The target is an HTH hxlR-type domain-containing protein from Bacteroidota, with the sequence: MNFEEFKNCGLRRSLDVLSGKWKPLILQNLFEEDRVRFVELWRNMPRVSKKVLAEQLKQLEEDFIIERIEVYNFPSEVYYKLTENGRKLGPVLSELHLWGNGLSKKMD

The starting binder is a 116-residue nanobody: EVQLVESGGGLVQPGRSLTLSCAASGFTVRNGRVGWYRQAPGKQRELVAAISSDIITYADSVKGRFTISRDNAKNSIYLQMNSLRPEDTALYYCAARYVFRDEIYWGQGTQVTVSS

A model of the two together, with the target as the first chain:
């Protein structure tokens, strides 16, 4: 595999999609709720600005992991939920989570 | 609070079929790993079948005889058990786990007894 082929490998692309300080916590919220309002996500994430949160949500949307939904009720609200493609990350993230937890048990 | 309620167990003759159901509340079955375990007396609890996203896993001992399915609208999972054998006799548990959590949530179990 030459360097150009490596640049397009699936592992590289996967890590690029998940790259972002807040993306793991965004995904945790969306896997644990059917859909989540922007304000609720923001409240669950201490010290993140609304601008940074919106940027990371936009990146996930552009990578087809989540979708943005406007609900025209009183008042109008913006929600986020996983796409079908995003749900396919579930088993992958679960294995990463379990593997990562094994590392922490060694660090007394 | 996560609650898992199993139903559909009973006493059946060998070769017959049975369908188990598990209704979930406080847990969205579409987004997690959900499935069935069983425990016979004096034995360890063992995986029977699990579903996560599009991935389905079966224990070798039940492949071809059991089918797991999920109904996202009813927030429920099912286990269709065909060609039942005496060795399938066990207490069957519904189980669920969030992607980012270690804890497995368990139901109370439903007894399946396969006997003449």
């Amino acid at each position: 595999m030459n360097f150009e082929e490596f640049k397009n490998c699936g592992l590289r692309r996967s890590l690029d999609v998940l790259s972002g300080k807040w993306k793991p916590l965004i995904l945790q919220n969306l896997f644990e709720e059917d859909r989540v309002r922007f304000v609720e996500l923001w409240r669950n994430m201490p010290r993140v600005s609304k601008k940074v949160l919106a940027e990371q949500l936009k990146q996930l949307e552009e990578d087809f992991i989540i979708e943005r939904i406007e609900v025209y009720n009183f008042p109008s609200e913006v929600y986020y939920k996983l796409t079908e493609n995003g749900r396919k990350l579930g088993p992958v993230l679960s294995e990463l989570h379990l593997w990562g937890n094994g590392l922490s048990k060694k660090m007394d | 609070e996560v609650q898992l309620v199993e139903s559909g167990g009973g006493l059946v003759q060998p070769g017959r079929s049975l369908t188990l159901s598990c209704a979930a509340s406080g847990f969205t079955v579409r987004n997690g790993r959900v499935g069935w375990y069983r425990q016979a007396p004096g034995k360890q609890r063992e995986l029977v079948a699990a579903i996560s996203s599009d991935i389905i896993t079966y224990a070798d001992s039940v492949k071809g005889r059991f089918t797991i399915s999920r109904d996202n609208a009813k927030n429920s999972i099912y286990l269709q058990m065909n060609s039942l054998r005496p060795e399938d006799t066990a207490l069957y548990y519904c189980a669920a786990r969030y992607v980012f959590r270690d804890e497995i949530y368990w139901g109370q179990g439903t007894q399946v007894t396969v006997s003449s």

The site is largely helical. One stretch of the target presents Gln28, Phe31 and Glu32, then a loop bearing the acidic Glu33 and Asp34. Another runs from the basic Arg87 and Lys88, past Gly90, Pro91 and Leu93, to the polar Ser94, His97 and Asn101. Residues are numbered sequentially along each chain, without an antibody scheme. All structures and binding effects described here are computed, not measured.

The first design changes binder aspartate 102 to threonine in CDR3, and its predicted effect on binding is neutral. Asp102 hydrogen-bonds to target His97 and Asn101, whereas threonine rests against target Leu98. The new nonpolar contact may offset the lost bonds. The starting design is retained.

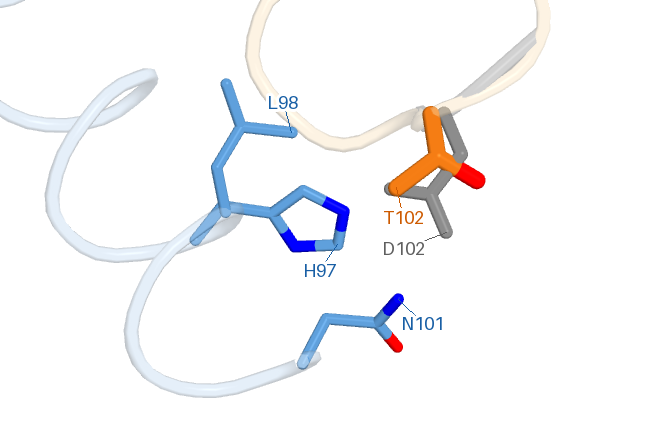
Aspartate 102 to threonine, with the old side chain gray, the new one orange, and target His97, Leu98 and Asn101 blue. Here and below, any dashes link polar atoms that lie close in one sampled model; only those that persist from model to model count as bonds in the text.

Mutating asparagine 31 to leucine, in CDR1, lowers the binder's predicted affinity. Asn31 lies against target Phe31 and hydrogen-bonds to target Arg87 and the backbone of Leu30 and Phe31. Leucine is similar in size but has no polar group to make these bonds, a plausible cause, although the variant cannot be placed reliably on the target. Asn31 stays.

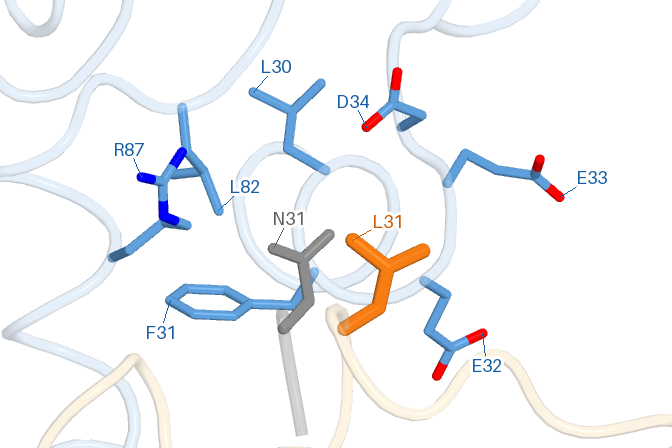
Asparagine 31 to leucine, with target residues including Leu30, Phe31 and Arg87.

Judged against the best design so far, a variant changing isoleucine 55 to leucine has a modelled hold that is neither firmer nor looser. Either isomer at this CDR2 position meets the ring of target Pro91, so the placement of the branch seems unimportant. Ile55 is kept.

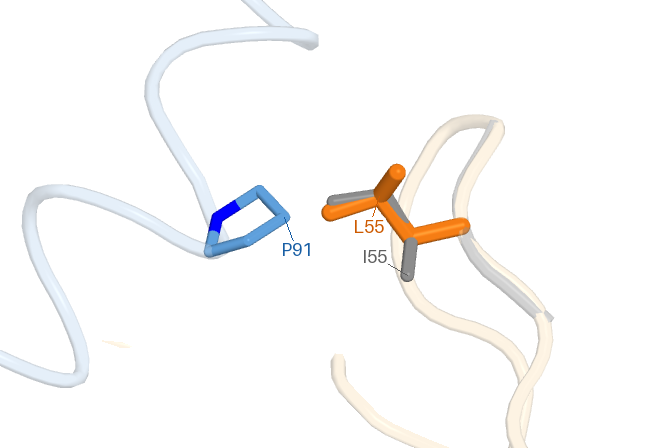
Isoleucine 55 to leucine, beside target Pro91.

A design changing aspartate 102 to asparagine is expected to bind on a par with the best design so far. The amide preserves the hydrogen bonds to target His97 and Asn101, suggesting that they need no negative charge. The mutation is not carried forward.

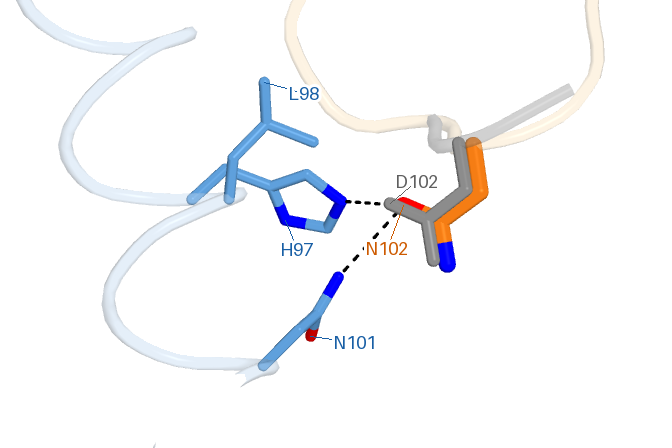
Aspartate 102 to asparagine, with target His97, Leu98 and Asn101.

Following mutation of arginine 97 to tyrosine in CDR3, the nanobody is predicted to bind far less tightly. Arg97 hydrogen-bonds to target Ser94 and leans on target Leu98. A rigid ring may be unable to follow the path of the flexible arginine, but the variant's binding geometry is too uncertain to confirm this. Arg97 remains.

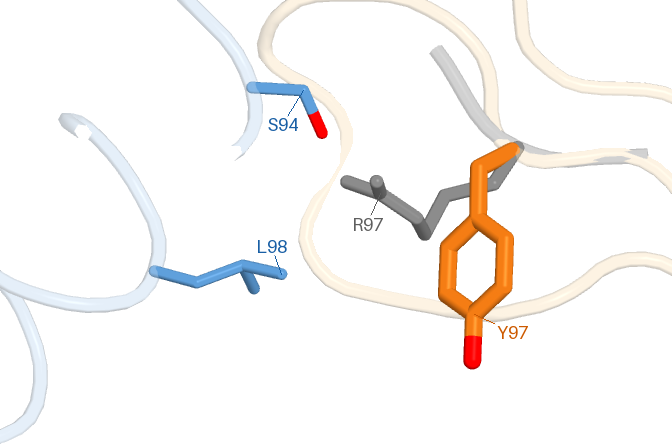
Arginine 97 to tyrosine, laid onto the earlier design's pose, with target Ser94 and Leu98.

The next design combines serine 53 to alanine in CDR2 with phenylalanine 100 to leucine in CDR3, and predicted binding improves. Ala53 keeps the serine's contact with target Pro91, a nonpolar surface that may suit a methyl group. Phe100 touches target Leu27, Gln28 and Leu93 and makes a backbone hydrogen bond to His97, while the smaller Leu100 fits against Gln28, Leu93 and His97 without that bond. Binder Asp54 also gains a salt bridge to target Lys88. Neither mutation can be credited alone, and both pass into the best design so far.

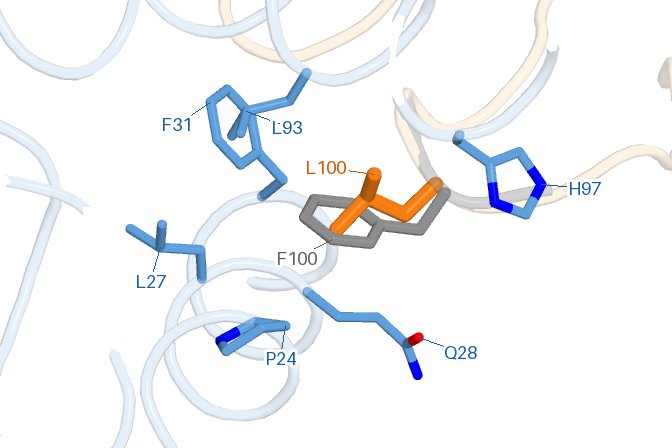
Phenylalanine 100 to leucine, with target residues including Leu27, Gln28, Leu93 and His97.

On this background, the computed effect of tyrosine 98 to histidine in CDR3 is neutral for binding. Histidine sits against target Glu32 as tyrosine does, so a smaller flat ring appears sufficient. Binder Arg101 gains packing and a hydrogen bond with target Gln28, without evident net benefit. Tyr98 is retained.

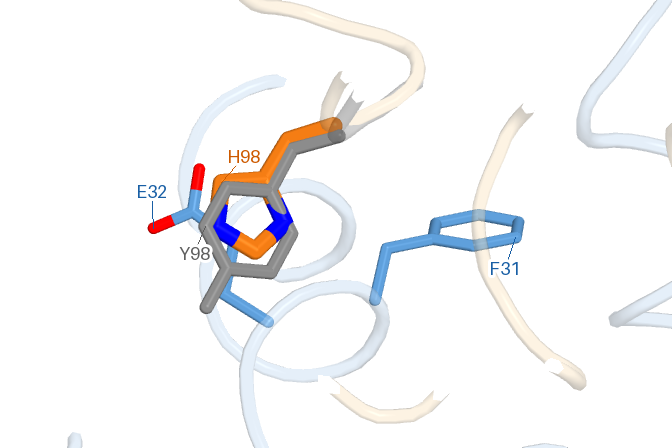
Tyrosine 98 to histidine, beside target Phe31 and Glu32.

Changing valine 99 to proline, also in CDR3, raises predicted affinity. Valine contacts target Phe31, Gly90, Leu93 and Ser94, and proline only Phe31 and Gly90. Other binder residues gain, however: Tyr98 meets target Phe31, Asn31 hydrogen-bonds to the backbone of that same residue, and Arg101 lies along target Gln28. Proline restricts its own backbone and may hold the loop in a shape that suits the site. Pro99 is carried forward.

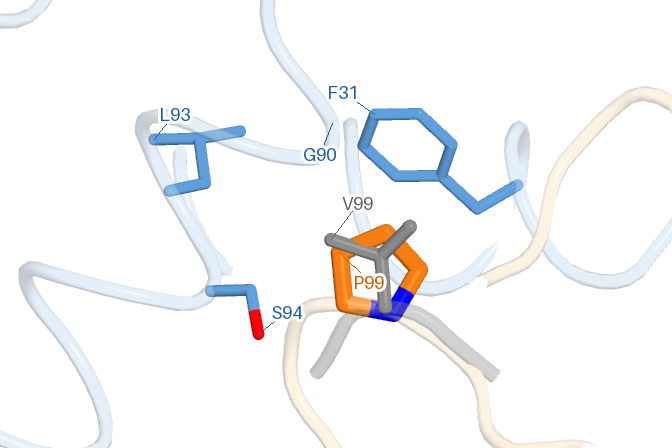
Valine 99 to proline, with target Phe31, Gly90, Leu93 and Ser94.

Relative to the best design so far, mutating binder threonine 28 to isoleucine gives a firmer modelled hold. In CDR1, Thr28 has no persistent contact with the target, whereas Ile28 reaches the target loop at Glu33 and Asp34. Although these residues are acidic, their carbon atoms offer a packing surface, which the larger side chain probably exploits. Ile28 is adopted.

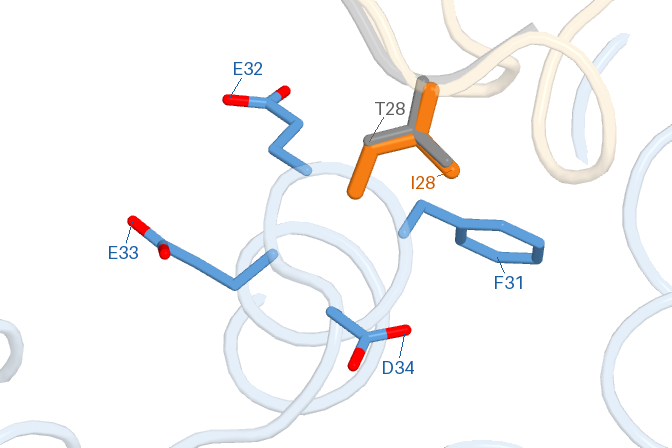
Threonine 28 to isoleucine, with target Phe31, Glu32, Glu33 and Asp34.

With arginine 101 to asparagine in CDR3, the design is expected to bind about as well as the best so far. Arg101 lies against target Gln28 and Glu32 and forms a salt bridge with the latter. Asparagine offers just a hydrogen bond to Glu32, which seems to be enough here. Arg101 stays.

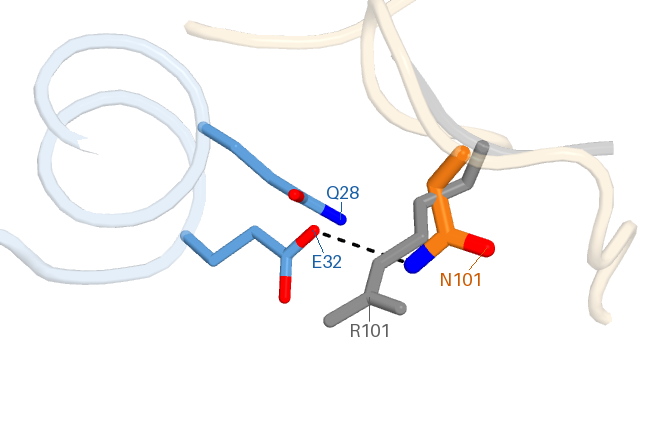
Arginine 101 to asparagine, beside target Gln28 and Glu32.

After mutation of arginine 30 to glycine in CDR1, the nanobody is predicted to bind about as tightly as before. Arg30 forms a salt bridge with target Asp34 and rests on Arg87, but its charge is close to those of target Lys81 and Arg87. Glycine only grazes Arg87, so attraction and repulsion are removed together and may roughly cancel. The mutation is not adopted.

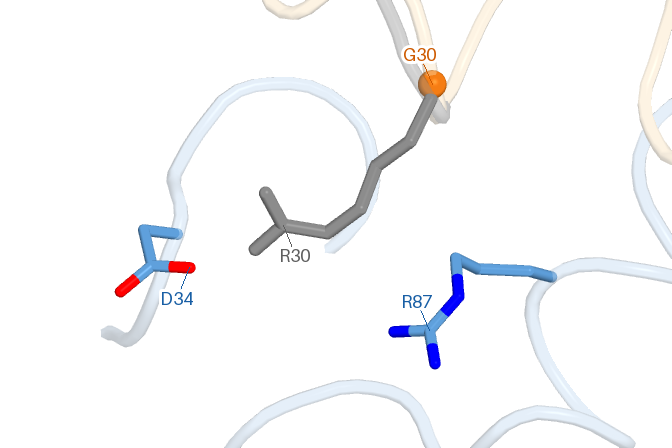
Arginine 30 to glycine, with target Asp34 and Arg87.

When the mutation is tyrosine 98 to isoleucine, computed binding worsens greatly. Isoleucine still touches target Phe31 and Glu32, but binder Arg97 loses its hydrogen bond to target Ser94 while gaining contact with Leu98, and binder Arg101 no longer lies against target Glu32. Since histidine is tolerated in an earlier design, a flat ring may support the neighbouring residues in a way that a branched chain cannot. Tyr98 is kept.

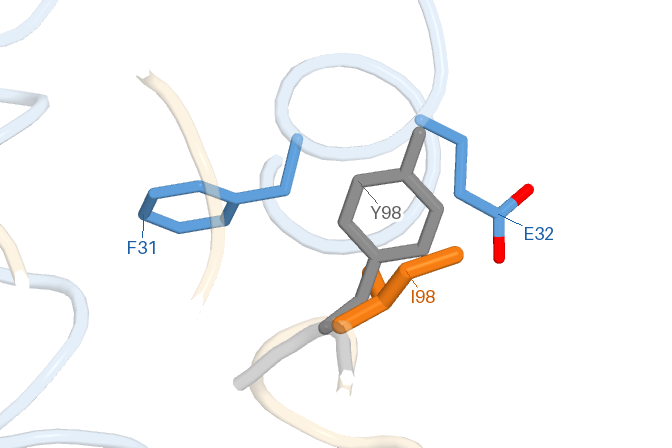
Tyrosine 98 to isoleucine, beside target Phe31 and Glu32.

Reverting proline 99 to valine has an unfavorable predicted effect on binding. Both residues contact target Phe31 and Gly90, but with valine, binder Tyr98 parts from target Phe31 and binder Leu100 from target Pro24. This again suggests that proline acts through the shape of the loop, and Pro99 remains.

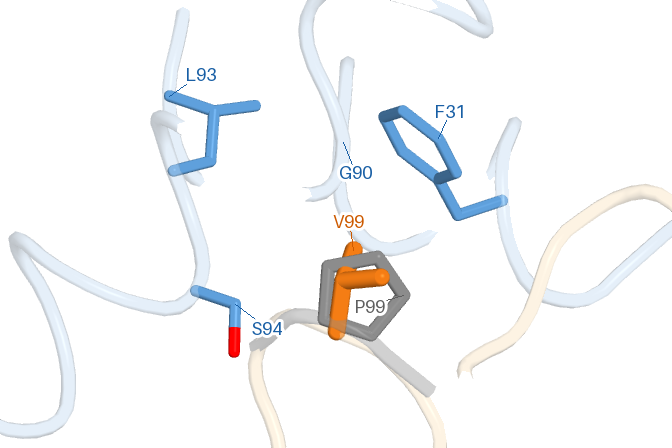
Proline 99 to valine, with target Phe31, Gly90, Leu93 and Ser94.

Pairing serine 52 to alanine in CDR2 with proline 99 to valine lowers predicted affinity sharply. The same contacts are lost as with valine alone, and binder residue 52 merely brushes target Pro91 in either form. The larger decline suggests that the serine hydroxyl matters, at least alongside Val99, but the interface contacts do not explain why. Neither mutation is kept.

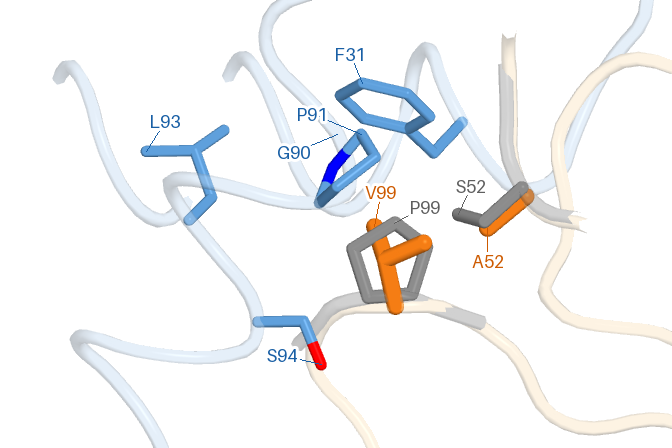
Proline 99 to valine and serine 52 to alanine, with target Phe31, Gly90, Pro91, Leu93 and Ser94.

Compared with the best design so far, changing aspartate 54 to asparagine in CDR2 leaves the modelled hold about as firm. The salt bridge to target Lys88 gives way to a marginal contact. That ion pair may contribute little, as is common where water competes for the charges. Asp54 is retained.

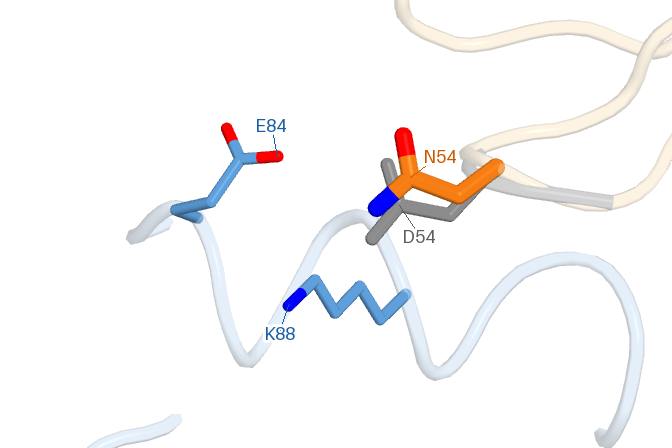
Aspartate 54 to asparagine, with target Glu84 and Lys88.

Shortening isoleucine 55 to valine is expected to give a binder comparable to the best design so far. Valine still reaches target Pro91, as isoleucine and leucine do, so this contact seems to accept a range of aliphatic shapes. Ile55 stays.

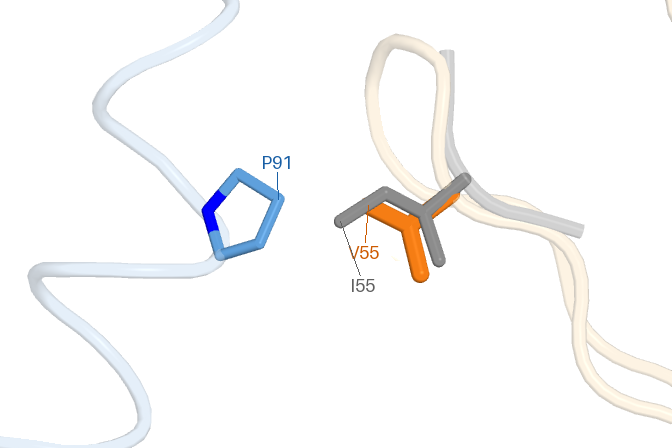
Isoleucine 55 to valine, beside target Pro91.

Following the joint mutation of leucine 100 to valine and arginine 101 to histidine, the nanobody is predicted to bind less tightly. Val100 keeps contact with target Gln28 and Leu93 but exchanges Pro24 for His97. His101 still lies against target Gln28 and Glu32, with a hydrogen bond replacing the salt bridge, and binder Arg97 loses its bond to target Ser94. The tolerance of asparagine at 101 hints that the shorter valine is responsible, but neither mutation is tested alone. Both are set aside.

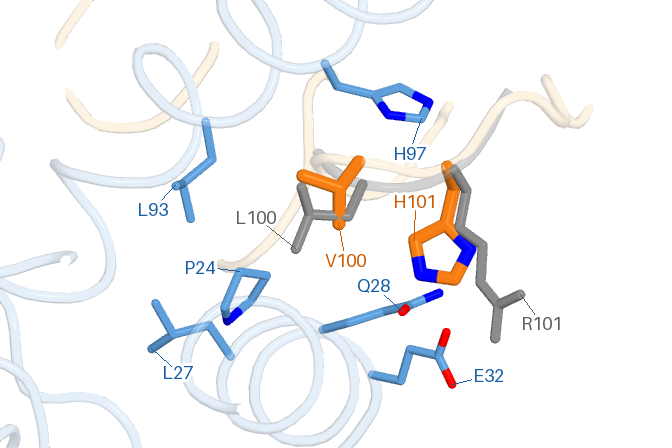
Leucine 100 to valine and arginine 101 to histidine, with target residues including Pro24, Gln28, Glu32, Leu93 and His97.

The best design overall combines threonine 28 to isoleucine, serine 53 to alanine, valine 99 to proline and phenylalanine 100 to leucine. It is predicted to bind far better than the starting design, and its interface is modelled with confidence.

Its sequence is: EVQLVESGGGLVQPGRSLTLSCAASGFIVRNGRVGWYRQAPGKQRELVAAISADIITYADSVKGRFTISRDNAKNSIYLQMNSLRPEDTALYYCAARYPLRDEIYWGQGTQVTVSS

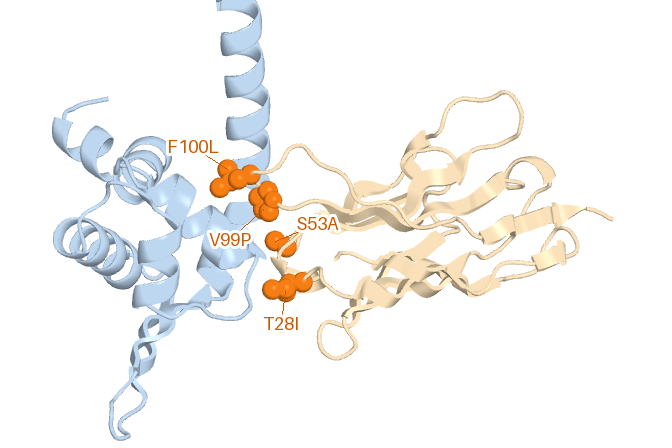
The whole final complex, with the target pale blue, the binder pale orange and the side chains that differ from the start as orange spheres.

Against this target, the predictions favor a binder whose CDR3 is shaped around target Phe31: proline at 99, a flat ring at 98, and arginine at 97 reaching target Ser94. Leucine at 100, against target Pro24, Gln28 and Leu93, is favored jointly with alanine at 53, against target Pro91. In CDR1, they favor asparagine at 31, bonded to the target's backbone and Arg87, and isoleucine at 28, covering the target's acidic loop. Binder position 55 accepts any of the aliphatic residues tried, and the charges at 30, 54, 101 and 102 can each be removed singly at little predicted cost. The changes to avoid are leucine at 31, tyrosine at 97, isoleucine at 98, valine at 99 (especially with alanine at 52), and valine at 100 combined with histidine at 101.